Biochemist: The target is a GIY-YIG nuclease family protein: MSAYIYCLYSTGNGVPRYVGLTDEKVSYRFKQHITAALEKEPGAVYDWIRDAWRQGCDVAVFILQEGIMPNDYAMFEQYWIDQFADLLNVLDNRDGKSNSTIAKQVINAIQAQLKLGRRAVPRDTT

The starting binder is a nanobody, numbered sequentially along its chain: DVQLQESGGGLVQAGGSLRLSCAASGSIDDILIMGWWRQAPGKEREFVARIFDSGYTFLADSVKGRFTISIDSAENTLALQMNRLKPEDTAVYYCFANTLRYYWGQGTQVTVSS

Backbone model:
Amino acid sequence: MSAYIYCLYSTGNGVPRYVGLTDEKVSYRFKQHITAALEKEPGAVYDWIRDAWRQGCDVAVFILQEGIMPNDYAMFEQYWIDQFADLLNVLDNRDGKSNSTIAKQVINAIQAQLKLGRRAVPRDTT
Amino acid sequence: DVQLQESGGGLVQAGGSLRLSCAASGSIDDILIMGWWRQAPGKEREFVARIFDSGYTFLADSVKGRFTISIDSAENTLALQMNRLKPEDTAVYYCFANTLRYYWGQGTQVTVSS
Repeated sequence: MSAYIYCLYSTGNGVPRYVGLTDEKVSYRFKQHITAALEKEPGAVYDWIRDAWRQGCDVAVFILQEGIMPNDYAMFEQYWIDQFADLLNVLDNRDGKSNSTIAKQVINAIQAQLKLGRRAVPRDTT
Repeated sequence: DVQLQESGGGLVQAGGSLRLSCAASGSIDDILIMGWWRQAPGKEREFVARIFDSGYTFLADSVKGRFTISIDSAENTLALQMNRLKPEDTAVYYCFANTLRYYWGQGTQVTVSS
């Protein structure tokens, strides 16, 4: 059975705050995160999701890797956690950690997909 | 992939009502959240309302009590009922869907005259 690694990001800035692994559908796991936040479960990830909603943003999912075999789960999960600066996964926050090159590429891809700039709005058109 | 088609925009007098619709098609089985954003001229886009597949709804404070969001799951059609419209509700309204990717439509213009 193969697995996916995904991240959760805010549509406000496109920056991942959580990395997860699942051997089921990513949409099912994403629904579990959303449901826990709706049901007021305690936890930093769920507090962050609720805060994003309060700010008028959404939380969305981006698939980082697929086809991961069971023997490699822990290795690839840790690999992706190590790439990003401000993950809620990490209790031992190393001072000065920055996004890796691949994390910056992921953030750029998310931001492009979101088109964080404005769609054709009157003030942006000229 | 998901396709979103908005309809129902138009010109209305202040105090009036409009009903926006958004039909979703394509790979819709995994849509967890649908909703509406709006963007007025010269402003950033603004969240209006969202509905979860569980039936929970969230509305922006500026529209609470005036707007209602609903979904017809048999038709996969999202609706926004807008009552007691004000000139400040004038904007392009965008439907969105949140699944494994974030999708939105082309928008529909709502204009509320004094």

Structural biologist: All the structures and binding changes here are computed predictions, not measurements.

Biochemist: Does swapping in D30S and Y102L disrupt the binder's association with the target?

Structural biologist: Yes, predicted association is severely disrupted. The binder's D30, in CDR1, hydrogen-bonds to target S27. Its Y102, in CDR3, lies against target T11, D58 and L114 and hydrogen-bonds to that aspartate, which a leucine side chain cannot do. The variant has no reliable pose, and I can't separate the two swaps.

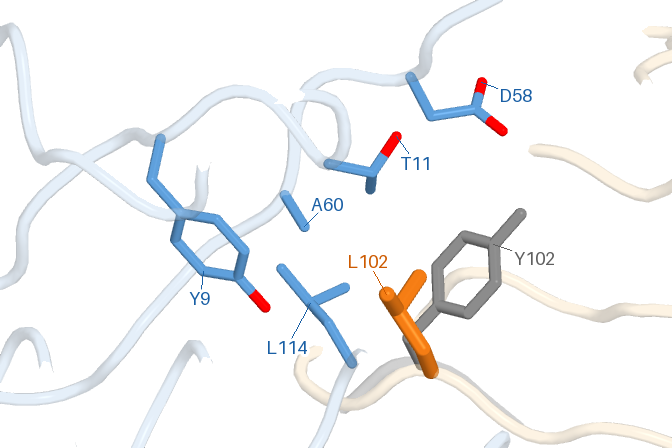
Y102L near target T11, D58 and L114, with the old side chain gray, the new one orange and target residues blue. Dashes in these pictures mark polar contacts in a single prediction; a bond that most other predictions lack is treated as absent in the text.

Biochemist: Is my colleague right that F96Y with N98P binds more poorly than the starting design?

Structural biologist: Yes, far more poorly in the predictions. In CDR3, F96 rests on target D58, while N98 touches target F30 and A60 and hydrogen-bonds to the backbone of V59. Proline cannot donate a hydrogen bond and may bend the loop, though the tyrosine could also contribute.

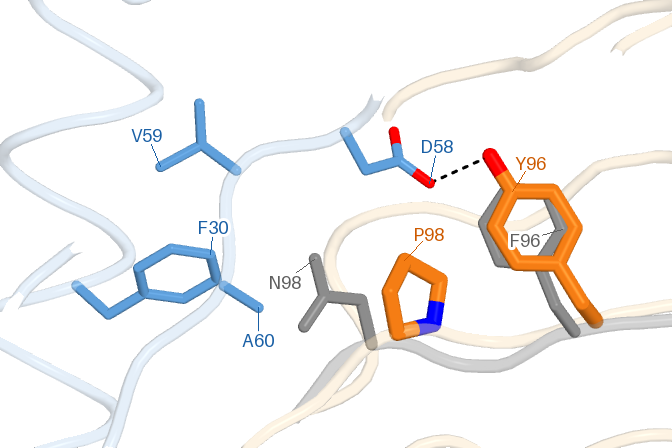
N98P and F96Y beside target F30, D58, V59 and A60.

Biochemist: Tell me whether I33Y leaves binding better or worse.

Structural biologist: Worse, as modelled. I33 in CDR1 only grazes target I34, yet with tyrosine the binder can't be placed confidently. There may be too little room for a ring.

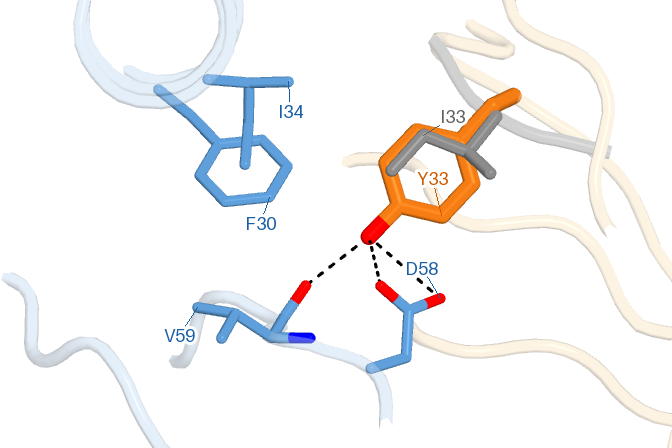
I33Y with target F30, I34, D58 and V59.

Biochemist: Would ordering N98R with L100P give me a better binder?

Structural biologist: No, expect a far worse one. This replaces both the asparagine bonded to target V59 and the CDR3 leucine covering target V26 and S27. No dependable pose emerges. A long, charged arginine may fit badly beside target F30, or proline may distort the loop.

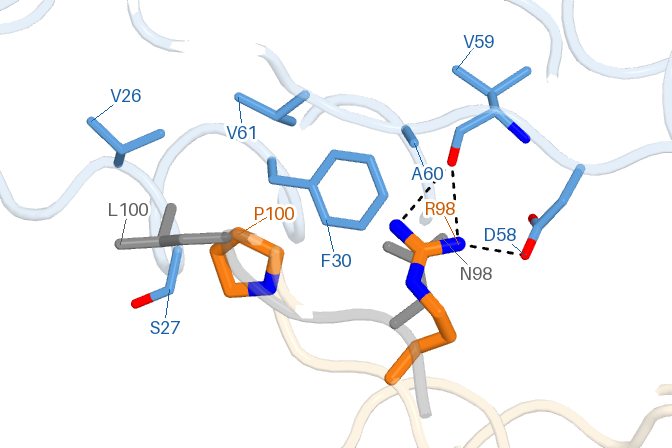
N98R and L100P near target V26, S27, F30 and V59.

Biochemist: Imagine a variant differing only by Y56E and T99E. How would its affinity compare?

Structural biologist: Predicted affinity is roughly unchanged. Glutamate at CDR2 position 56 meets target L38 as tyrosine does, and CDR3 position 99 only brushes target F30 either way. Both seem tolerant, but the starting sequence remains our working design.

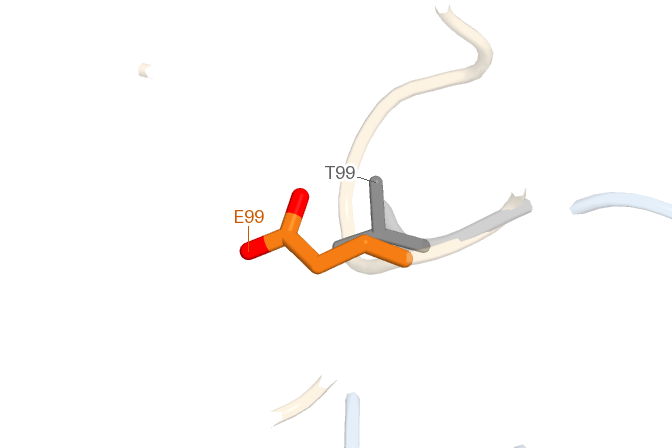
T99E, with no target residue close enough to draw.

Biochemist: Do D30A and I33L disrupt association?

Structural biologist: Yes, computed binding falls sharply, with no trustworthy pose. Alanine lacks the carboxylate that bonds to target S27, and leucine changes the branching of a side chain at the edge of target I34. Either CDR1 swap could be responsible.

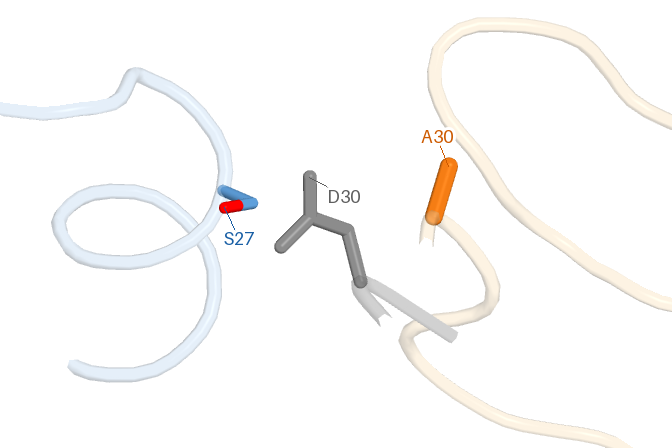
D30A beside target S27.

Biochemist: My colleague thinks R50I binds more poorly than the working design. Is that true?

Structural biologist: Yes, the predicted loss is large. R50 in CDR2 lies against target W53, hydrogen-bonds to the backbone of C57 and forms a salt bridge with D58. The variant's pose is uncertain, but short, uncharged isoleucine can make neither polar interaction, which probably explains the loss.

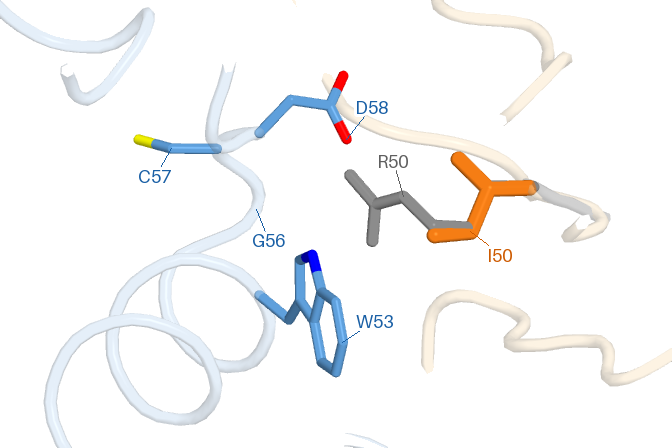
R50I laid onto the earlier design's pose, with target W53, G56, C57 and D58.

Biochemist: Is binding better or worse with D30S and R101Q?

Structural biologist: Worse, by prediction, and without a clear pose. R101 in CDR3 hardly reaches target Q113, so I suspect losing the aspartate that bonds to target S27. Three variants lacking the binder's D30 now fare poorly, though each carries a second swap.

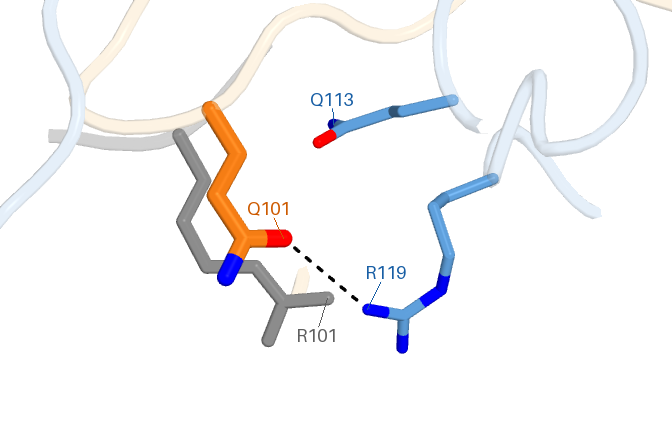
R101Q near target Q113 and R119.

Biochemist: Would I get a better binder by ordering N98F with R101V?

Structural biologist: No, the predictions give a much worse one, with no settled placement. Phenylalanine cannot keep asparagine's bond to target V59 and may be too bulky beside target F30 and A60. Valine also removes a charge near target Q113, so the cause is ambiguous.

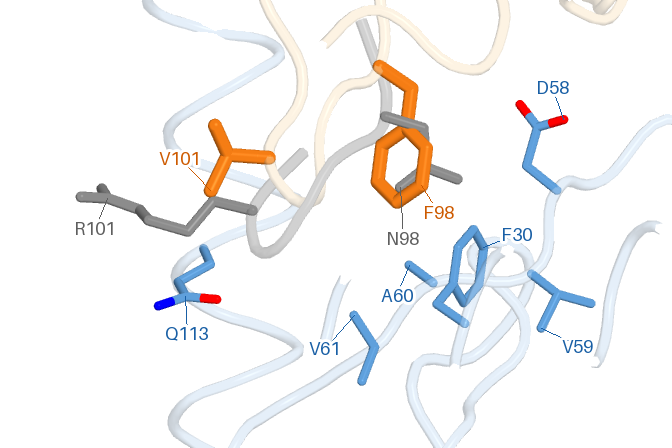
N98F and R101V with target F30, V59, A60 and Q113.

Biochemist: Suppose the only difference is N98L. How does affinity compare?

Structural biologist: Predicted affinity is far higher. Leucine gives up the hydrogen bond to target V59 and sits against target F30 and D58 rather than F30 and A60. The pose shifts: the binder's F96 leaves target D58, while its L100 gains contact with target F30 and V61, plus a backbone-to-backbone hydrogen bond with V61. I infer that a medium-sized hydrophobic side chain suits this largely nonpolar patch and lets CDR3 settle against the target's strand. This becomes the working design.

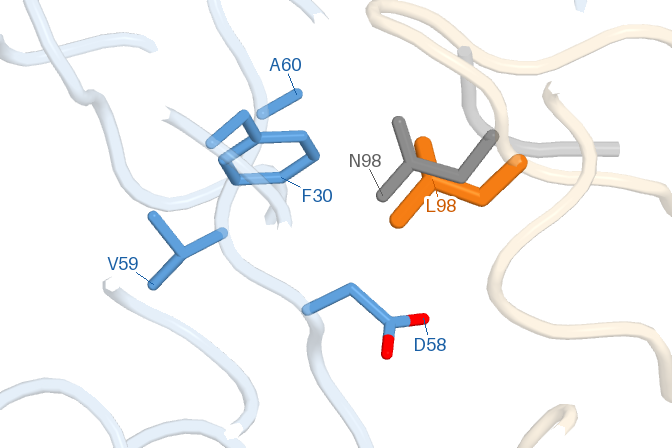
N98L beside target F30, D58, V59 and A60.

Biochemist: Does adding L100V and Y102A disrupt association?

Structural biologist: Yes, modelled binding is much weaker, and the pose is unreliable. The binder's L100 spans target V26, S27, F30 and V61, which valine may be too short to do. Alanine also removes the ring and hydroxyl that engage target T11 and D58.

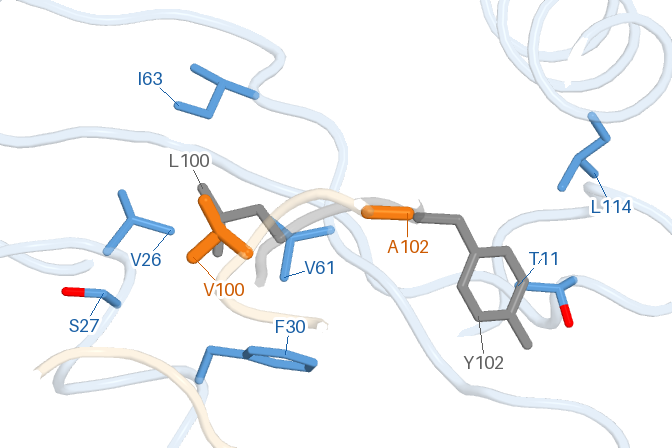
L100V and Y102A near target T11, V26, S27, F30 and V61.

Biochemist: My colleague expects Y56T with Y102L to bind more poorly than the working design. What is your opinion?

Structural biologist: It is predicted to bind more strongly. Threonine keeps the contact with target L38. Leucine still touches target T11 but loses tyrosine's hydrogen bonds to T11 and D58, so those appear dispensable here. The binder's R50 gains contact with target W53, and its L98 moves from target D58 to A60, perhaps a snugger fit. Neither swap can take sole credit, and both carry forward.

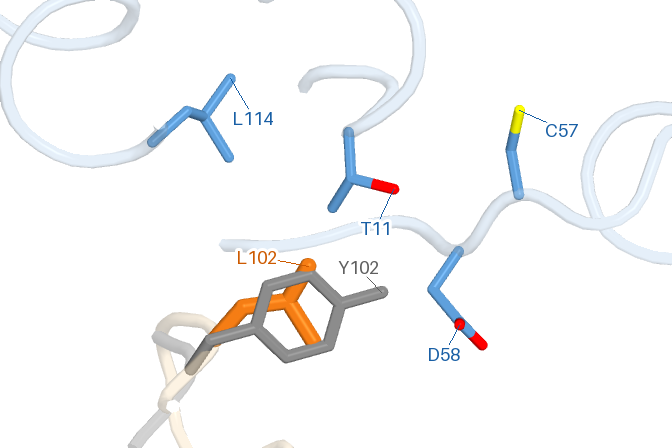
Y102L with target T11, C57, D58 and L114.

Biochemist: Tell me whether F52Y with L100G makes binding better or worse.

Structural biologist: Far worse, as computed, with no convincing pose. F52 in CDR2 nestles among target I34, L38 and W53, a hydrophobic patch where an added hydroxyl may be unwelcome. Glycine removes the entire side chain covering target V26, F30 and V61, and may loosen CDR3.

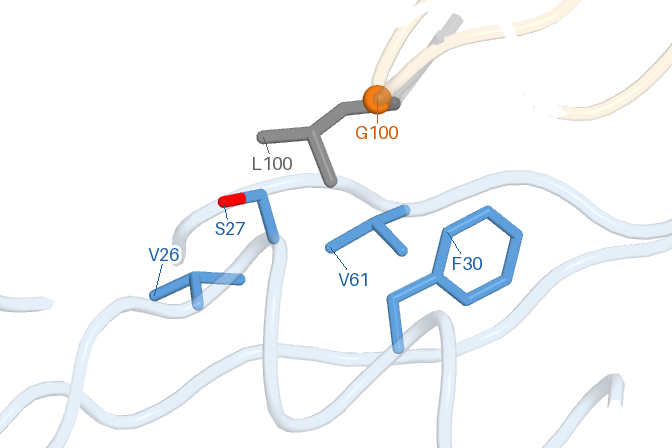
L100G laid onto the earlier design's pose, with target V26, S27, F30 and V61.

Biochemist: Would ordering I33V with R101P improve on what I have?

Structural biologist: No, predicted binding is far weaker. Binder position 33 stays marginal, while proline loses arginine's contact with target Q113. The binder's F96 regains target D58, but its R50 leaves target W53, its L102 leaves target T11, and its L100 loses the backbone bond to target V61. Proline reshaping CDR3 is plausible, though its effect isn't isolated.

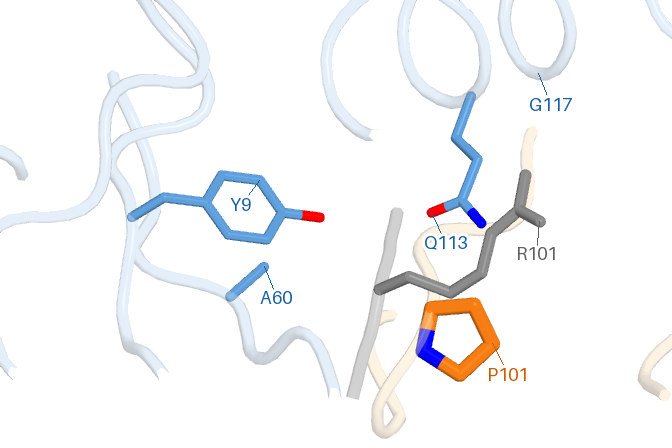
R101P near target Y9, A60, Q113 and G117.

Biochemist: Picture the working design with just F52Y and D53W added. How would affinity compare?

Structural biologist: Expected affinity is much lower. Tryptophan cannot replace the salt bridge from CDR2's D53 to target K31, and tyrosine again brings a hydroxyl to the hydrophobic patch. Either could matter, and there is no reliable pose to inspect.

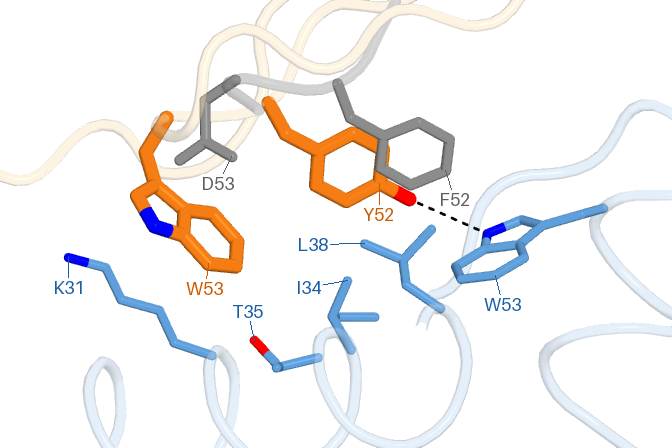
F52Y and D53W beside target K31, I34, L38 and W53.

Biochemist: Do F52P and T99S disrupt association?

Structural biologist: Yes, heavily, according to the predictions, and the binder's placement is unresolved. Its T99 only skims target F30, so the likelier cause is trading the aromatic ring against target I34, L38 and W53 for a small, rigid proline.

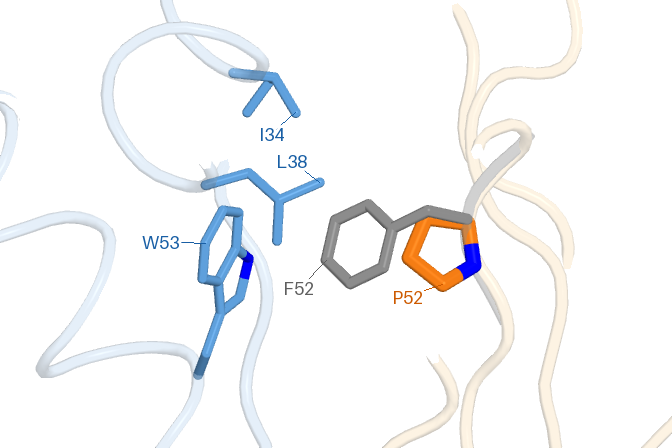
F52P laid onto the earlier design's pose, with target I34, L38 and W53.

Biochemist: Is it true, as my colleague thinks, that F58Q with T99E binds more poorly?

Structural biologist: No, modelled binding is stronger. F58 in CDR2 rests on target L38 and W53, which glutamine only grazes, and binder position 99 still just brushes target F30. Those local contacts don't explain the gain. Elsewhere, the binder's D30 gains a salt bridge with target K25 and packing against S27, which may help. Both swaps join the working design.

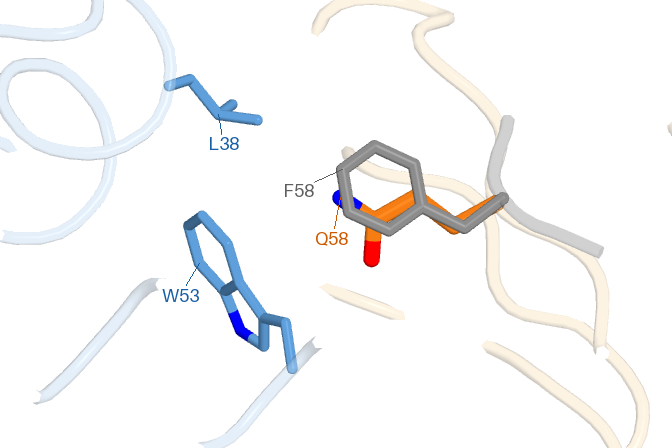
F58Q beside target L38 and W53.

Biochemist: Do F52G and R101T leave binding better or worse than that?

Structural biologist: Far worse, in the predictions, with no firm pose. Glycine strips away the ring that meets target I34, L38 and W53, and threonine may not reach target Q113 as arginine does.

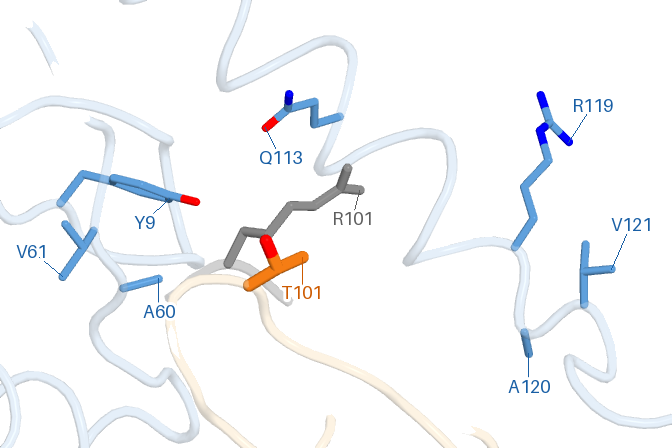
R101T near target Y9, A60, V61, Q113 and R119.

Biochemist: Which design comes out best overall?

Structural biologist: The one carrying Y56T, F58Q, N98L, T99E and Y102L. It is predicted to bind far better than the start, with a confidently modelled interface.

Its sequence is: DVQLQESGGGLVQAGGSLRLSCAASGSIDDILIMGWWRQAPGKEREFVARIFDSGTTQLADSVKGRFTISIDSAENTLALQMNRLKPEDTAVYYCFALELRLYWGQGTQVTVSS

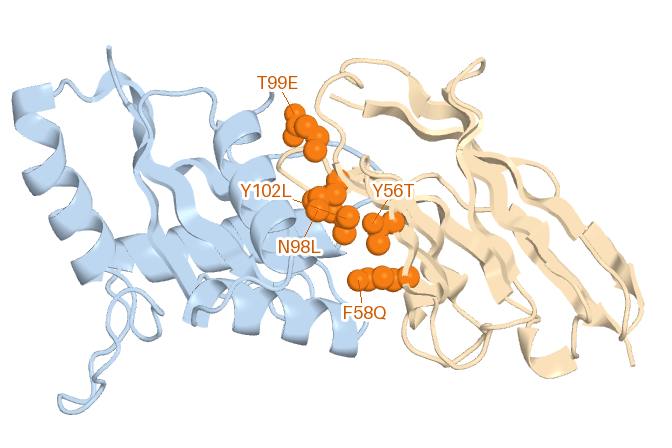
The final complex, with the target pale blue, the binder pale orange and side chains that differ from the start as orange spheres.

Biochemist: So what does this target want from a binder?

Structural biologist: The predictions favor leucines at binder positions 98 and 100, covering the surface around target F30, with a backbone hydrogen bond to target V61. They also favor phenylalanine at binder position 52, against target I34, L38 and W53. Around these hydrophobic contacts they favor complementary charges: binder R50 with target D58, binder D53 with target K31, and binder D30 with target K25. The evidence is cleanest for the binder's L98 and R50, since the others change only alongside a second swap.

Binder positions 56, 58 and 102 need not be aromatic, accepting threonine, glutamine and leucine respectively in these combinations, and 99 accepts glutamate. The predictions argue against tyrosine at 33 and isoleucine at 50. On the less direct evidence of paired swaps, they also discourage replacing the binder's D30, F52, D53 or R101, shortening its L100, placing arginine or phenylalanine at 98, or putting proline at 98, 100 or 101.